# Mutating a minibinder against a Chryseobacterium plasmid stabilization protein

Target sequence: MRIIFSEIASRSYEDIIEFLSRNWTEKEISLFIDEAEKVAEKLKKGKFNLYQKYSHNVRSALIGKKHVRMFFRKESEDLIKVLLFFDMRQDPQKLLDLLS

Starting minibinder, 86 residues: MSLSKLRKIVLKVVKLAENIKEGEIKKILKEALKVLKEVKEDFNNELENIIEEYYGPGGYKKLMKKAAELALKAYAKYFIKYFEEN

Predicted starting complex, target first:
Amino acid sequence: MRIIFSEIASRSYEDIIEFLSRNWTEKEISLFIDEAEKVAEKLKKGKFNLYQKYSHNVRSALIGKKHVRMFFRKESEDLIKVLLFFDMRQDPQKLLDLLS
Amino acid sequence: MSLSKLRKIVLKVVKLAENIKEGEIKKILKEALKVLKEVKEDFNNELENIIEEYYGPGGYKKLMKKAAELALKAYAKYFIKYFEEN
Repeated sequence: MRIIFSEIASRSYEDIIEFLSRNWTEKEISLFIDEAEKVAEKLKKGKFNLYQKYSHNVRSALIGKKHVRMFFRKESEDLIKVLLFFDMRQDPQKLLDLLS
Repeated sequence: MSLSKLRKIVLKVVKLAENIKEGEIKKILKEALKVLKEVKEDFNNELENIIEEYYGPGGYKKLMKKAAELALKAYAKYFIKYFEEN
């Protein structure tokens, strides 16, 4: 299974990491990073169906002490696209706009 | 380069920055430079600014926080690259 990241996913991950660097401890950052890596590793192994369904071909994982939701779409039998890392404390309308 | 190796170095920098002691400033800066080198980012100008901030008022605490931030940002870019290429 191949993984690609959308431009929005890459930017949102970097923005969340920057926020965590200012506001979270090393232990909390370590857990977030570990959780994101584990999701990516499982997706590479084709374990897309483990994750909560968001829509027809889009699923998500809750990470970072349930503060962040990672969204990904199955593009084909051998390709998953990570769409977004979303801080759940933001306006829910922003999530809908980013996933449209 | 191994993603787990980079993660260990970055988290070491973050941990050292949480418990800042004057004698640890060189160690934290050295570890942050390792991260920047491993991801082939050119931060020479930012390194010079970090050094200047260290010798200014309130400098060493500000330096350590900046070093941790830069290391984490470099890790984030490498995370994306790693999973797309491997």

The site on this plasmid stabilization protein is mostly helical, with a strand alongside. Target Phe5, Tyr13, Ile17, Ile29, Ile33, Ala36 and Ala40 offer hydrophobic surface among the acidic Glu14, Glu26, Asp34, Glu37 and Glu41. The binder meets it with helices 1 and 4.

All structures and outcomes here are computed, and none is measured in the lab. Each trial mutates the best binder so far, the incumbent, and is compared with it.

## Trial 1: L3E and K15I

Together, L3E and K15I are predicted to be very harmful. In helix 1 of the incumbent, Leu3 rests against target Glu37 and Lys15 against target Glu26. The variant cannot be placed reliably, so its contacts are unknown. Adding an acid and removing a base plausibly suits this acidic surface poorly.

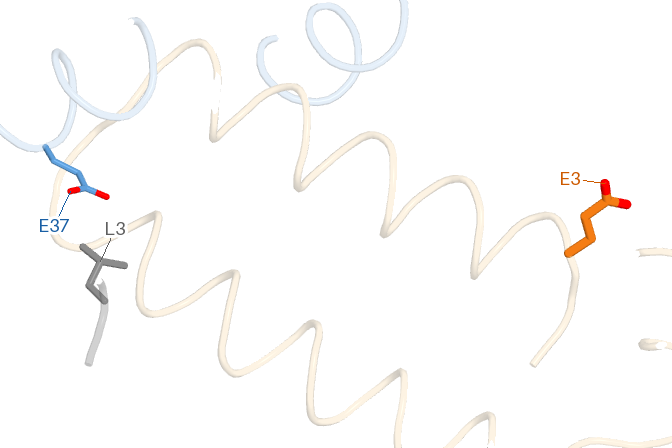
L3E beside target Glu37, with the variant laid onto the earlier pose, the old side chain gray, the new one orange and the target blue. Throughout, dashed lines are the polar contacts of just the one model drawn; the discussion ignores those that don't recur across predictions.

## Trial 2: L11K and Y82V

L11K with Y82V is also predicted to be very harmful. Binder Leu11 lies against target Glu26 and Ser30, while Tyr82 in helix 4 only grazes target Glu41. No dependable complex emerges. Lysine may pack less well than leucine, and β-branched valine may weaken the helix, but the effects cannot be separated.

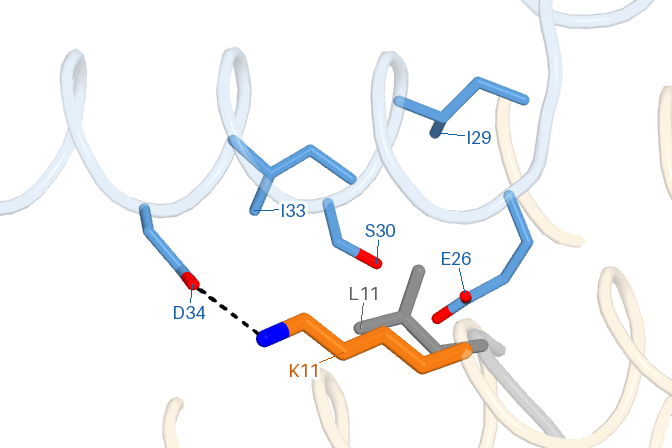
L11K with target Glu26, Ile29, Ser30, Ile33 and Asp34.

## Trial 3: R7H and E84L

The pairing of R7H and E84L is predicted to be severely harmful. Binder Arg7 lies along target Ile33 and Glu37 and forms salt bridges with Asp34 and Glu37. Binder Glu84 touches the target strand at Ile4 and Phe5, hydrogen bonding to the Phe5 backbone. The new arrangement is uncertain, but a leucine side chain cannot make that bond, and histidine may engage the acids poorly.

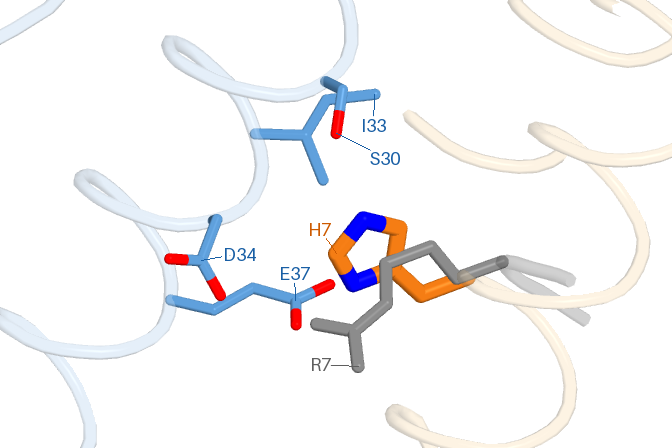
R7H with target Ser30, Ile33, Asp34 and Glu37.

## Trial 4: L11S and I80T

Introducing L11S and I80T is predicted to be harmful. Binder Leu11 contacts target Glu26 and Ser30, and Ile80 in helix 4 contacts target Phe5 and Ser10. Both replacements are smaller and more polar, so lost packing is a reasonable inference, although the variant's placement is too uncertain to show it.

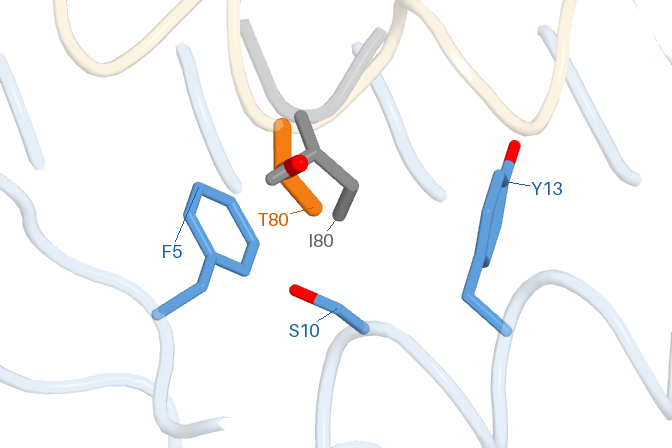
I80T with target Phe5, Ser10 and Tyr13.

## Trial 5: L11Q and E18L

L11Q plus E18L is predicted to be harmful. Binder Gln11 keeps the contact with target Ser30 but loses Glu26. Binder Leu18 still touches target Glu26, yet gives up the glutamate's contact with Thr25 and its hydrogen bond to the Glu26 backbone. Both changes may loosen helix 1 at the same spot on the target.

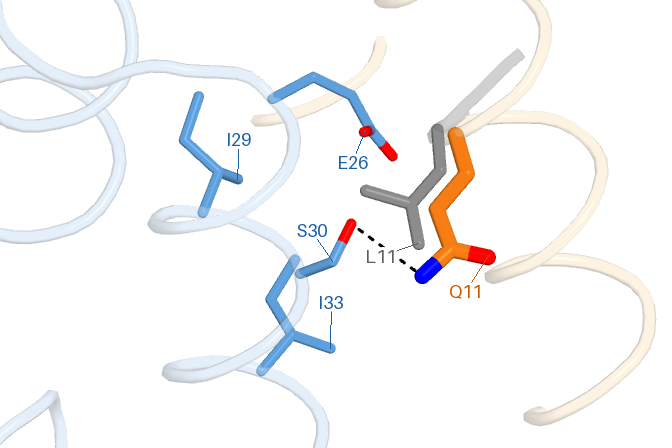
L11Q with target Glu26, Ile29, Ser30 and Ile33.

## Trial 6: L11I and Y75R

Combining L11I with Y75R is predicted to be very harmful. Tyr75 in binder helix 4 leans on target Ile33 and hydrogen bonds to Glu37, matching a partly hydrophobic, partly polar patch. Arginine could pair with the acid but lacks the ring, while isoleucine changes the shape facing target Glu26 and Ser30. Without a trustworthy model of the complex, either could be responsible.

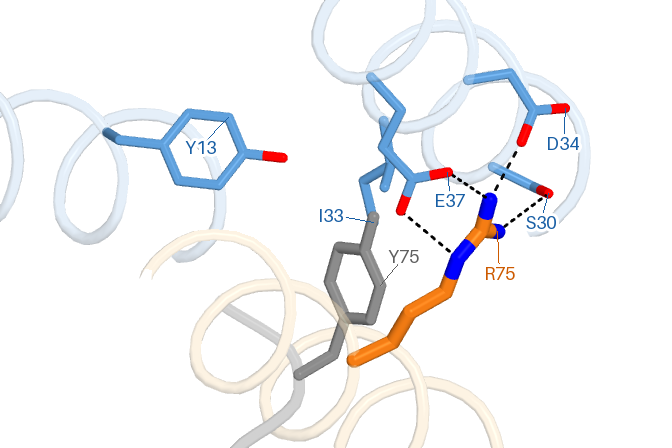
Y75R with target Tyr13, Ile33, Asp34 and Glu37.

## Trial 7: I80F and N86L

I80F alongside N86L is predicted to be strongly harmful. Binder Ile80 fits against target Phe5 and Ser10, where phenylalanine may be too bulky. The binder's terminal Asn86 hydrogen bonds to target Lys44 through its backbone, which leucine could also do in principle. The variant has no reliable placement, so crowding remains a guess.

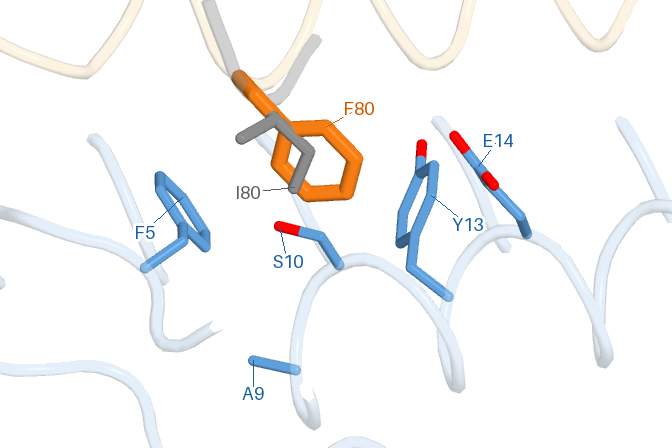
I80F with target Phe5, Ala9, Ser10, Tyr13 and Glu14.

## Trial 8: I28V and K40N

Together, I28V and K40N are predicted to be helpful, and this variant replaces the starting design as the incumbent. Binder position 28 is in helix 2 and position 40 in a loop, and neither keeps contact with the target before or after. The contacts do not explain the gain, which might come from within the binder's fold.

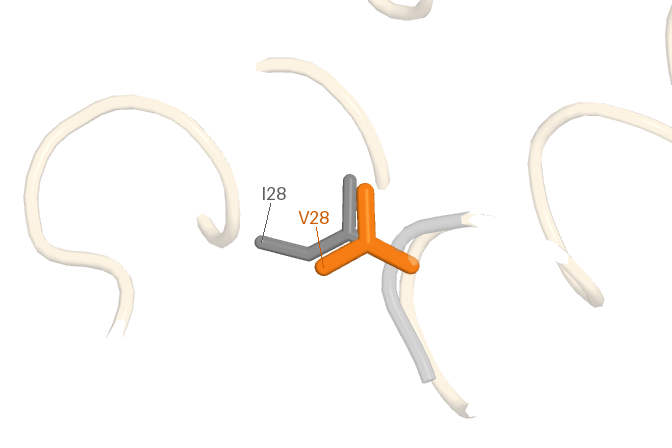
I28V, with no target residue near enough to draw.

## Trial 9: F79R and F83K

F79R with F83K is predicted to be very harmful. In helix 4, binder Phe79 sits among target Phe5, Tyr13, Ala36 and Glu37, and binder Phe83 among target Phe5, Glu37, Ala40, Glu41 and Lys44. With both rings gone, no credible docking remains. Positive charge near the target's acids apparently cannot replace this broad packing.

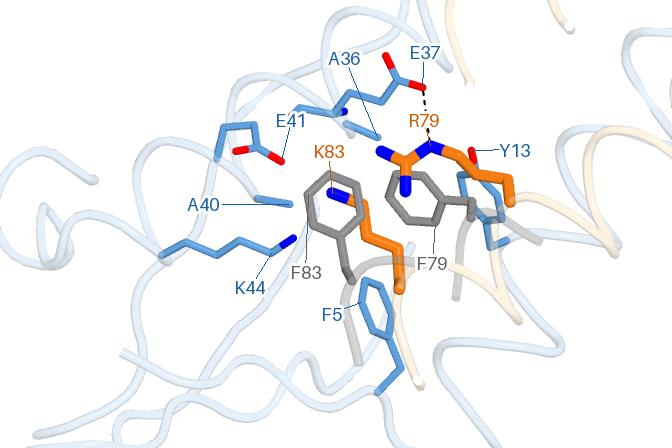
F79R and F83K with target Phe5, Tyr13, Ala36, Glu37, Ala40, Glu41 and Lys44.

## Trial 10: G56E and G59Q

The pairing of G56E and G59Q is predicted to be very helpful, and both mutations are carried forward. Neither loop position holds a target contact in either design. Elsewhere, binder Glu69 is no longer close to the like charge of target Glu18. That relief may contribute, as may a stiffer loop once the flexible glycines are replaced, but neither mutation can be credited alone.

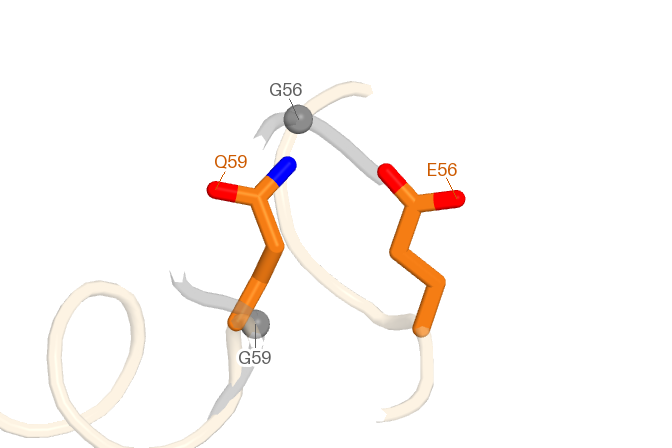
G56E and G59Q, with the old binder laid onto the new pose and no target residue near enough to draw.

## Trial 11: R7F and K65R

Introducing R7F and K65R is predicted to be very harmful. Binder Phe7 reaches target Ile29 and Ile33 but loses arginine's packing and salt bridge with Glu37. In helix 4, Arg65 loses the faint contact Lys65 has with target Arg22. Binder Val14 and Lys15 also part from target Glu26, and binder Glu18 from target Thr25, suggesting that helix 1 sits less well despite the new hydrophobic contact.

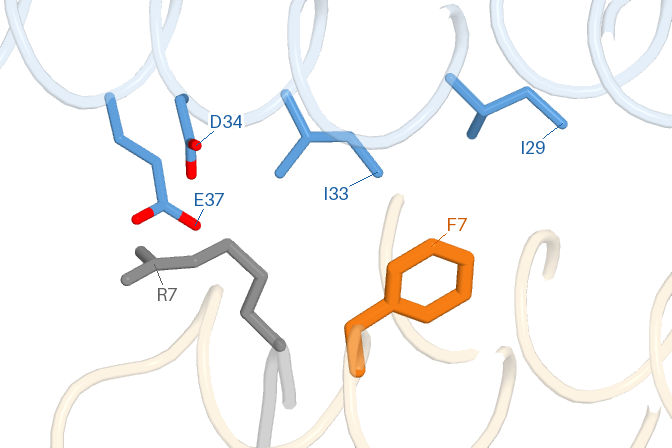
R7F with target Ile29, Ile33, Asp34 and Glu37.

## Trial 12: L3K and E18N

L3K plus E18N is predicted to be harmful. Binder Lys3 trades leucine's packing on target Glu37 for a salt bridge, while binder Arg7 stops packing against target Ile33 and Glu37. The binder's shorter Asn18 only brushes target Ser21, Trp24, Thr25 and Glu26, losing the bond to the Glu26 backbone. The new charge pair seems not to repay these losses.

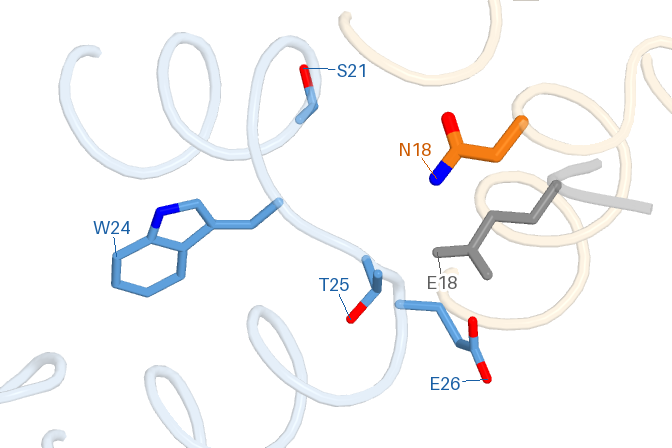
E18N with target Ser21, Trp24, Thr25 and Glu26.

## Trial 13: V10T and F79K

Combining V10T with F79K is predicted to be severely harmful. Binder position 10, in helix 1, has no lasting target contact with either side chain. Binder Lys79 forms a salt bridge with target Glu37 but abandons Phe5, Tyr13 and Ala36, and binder Leu3 and Arg7 lose packing too. The missing ring is the likelier cause.

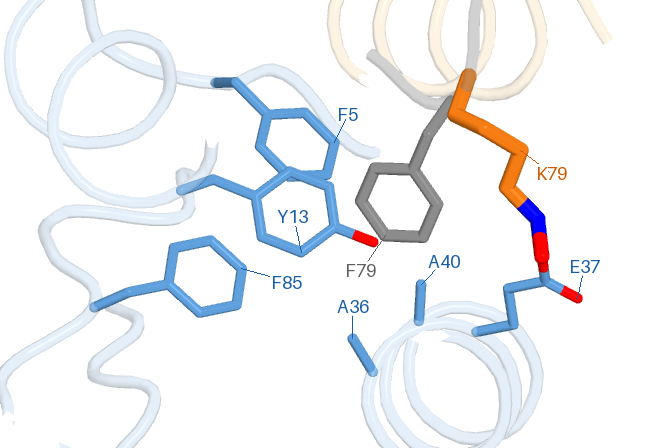
F79K with target Phe5, Tyr13, Ala36 and Glu37.

## Trial 14: E69W and F79V

E69W alongside F79V is predicted to be harmful. In helix 4, binder Trp69 meets target Ile17 and Glu18, whereas Glu69 touches target Ser21. Binder Val79 retains only target Glu37 among the ring's partners. Binder Ile80 picks up target Tyr13, but the result suggests that a small hydrophobic residue cannot fill the space at position 79.

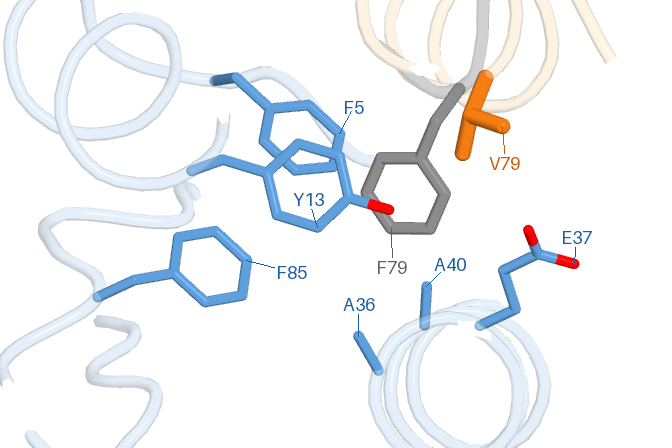
F79V with target Phe5, Tyr13, Ala36 and Glu37.

## Trial 15: V10T and I20P

V10T with I20P is predicted to be helpful, and the variant becomes the incumbent. Neither binder position steadily touches the target before or after, and the loss of binder Glu69's contact with target Ser21 offers no clear explanation. Proline may restrain the loop after helix 1. Since V10T is tolerated here, F79K looks more likely to account for trial 13.

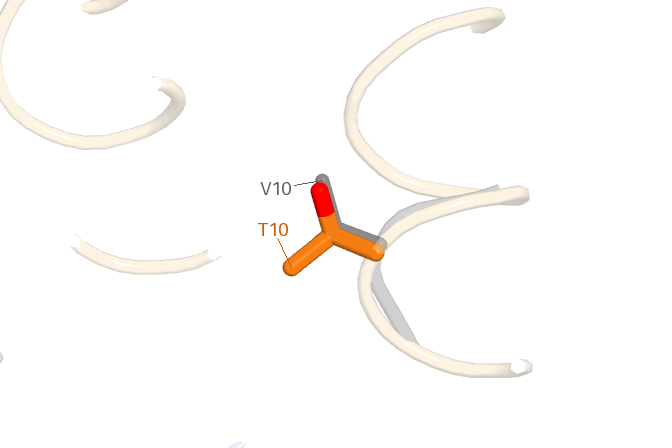
V10T, with no target residue near enough to draw.

## Trial 16: L72A and F79L

Together, L72A and F79L are predicted to be very harmful. In helix 4, binder Leu72 spans target Ile17, Ser21 and Ile29, while alanine reaches only Ile17. Binder Leu79 keeps target Tyr13 and Glu37 but loses Phe5 and Ala36, and binder Phe83 also leaves target Phe5. Both replacements are hydrophobic, which points to size and shape as the problem.

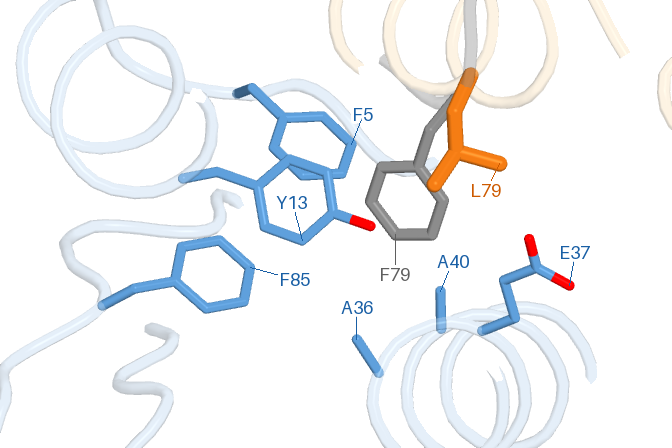
F79L with target Phe5, Tyr13, Ala36 and Glu37.

## Trial 17: R7N and F83W

The pairing of R7N and F83W is predicted to be harmless but about neutral, so the incumbent stays. Binder Asn7 replaces arginine's packing and salt bridges with hydrogen bonds to target Asp34 and Glu37. Binder Trp83 keeps target Phe5, Ala40, Glu41 and Lys44, though not Glu37. Each may preserve the essential chemistry, or a gain from one may offset a loss from the other.

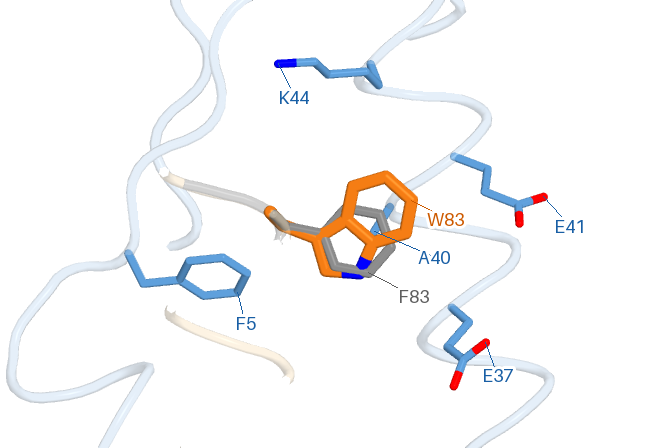
F83W with target Phe5, Glu37, Ala40, Glu41 and Lys44.

## The final design

The best design overall comes from trial 15 and carries V10T, I20P, I28V, K40N, G56E and G59Q. Its interface is modelled with confidence and is predicted to be far better than the starting one.

Final sequence: MSLSKLRKITLKVVKLAENPKEGEIKKVLKEALKVLKEVNEDFNNELENIIEEYYEPGQYKKLMKKAAELALKAYAKYFIKYFEEN

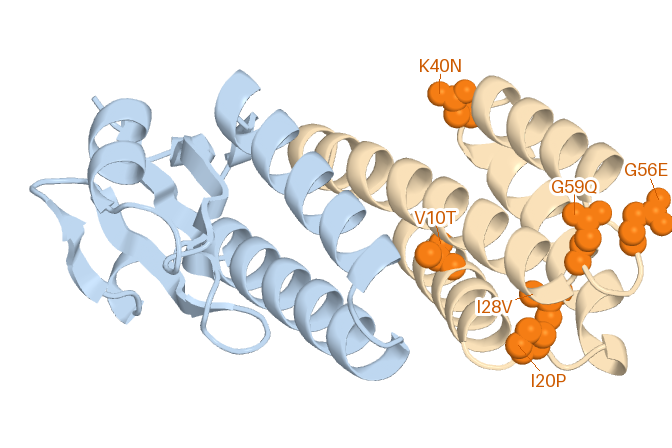
The whole final complex, with the target pale blue, the binder pale orange and the side chains that differ from the start as orange spheres.

## What this target wants from a binder

The predictions favor large hydrophobic side chains on binder helix 4: phenylalanine at 79 against target Phe5, Tyr13 and Ala36, an aromatic ring at 83, and Leu72, Tyr75 and Ile80 beside them. On helix 1 they favor leucines at 3 and 11, and a hydrogen bond donor at 7, arginine or possibly asparagine, facing target Asp34 and Glu37. They also favor keeping binder Glu18 and Glu84, which bond to the target backbone. Because the mutations come in pairs, each preference is an inference.

The predictions argue against shrinking the hydrophobic contacts or swapping them for charges, even where a salt bridge forms. Every retained mutation lies away from steady target contact, so the favored approach is to preserve the binding face and refine the loops and helices that support it.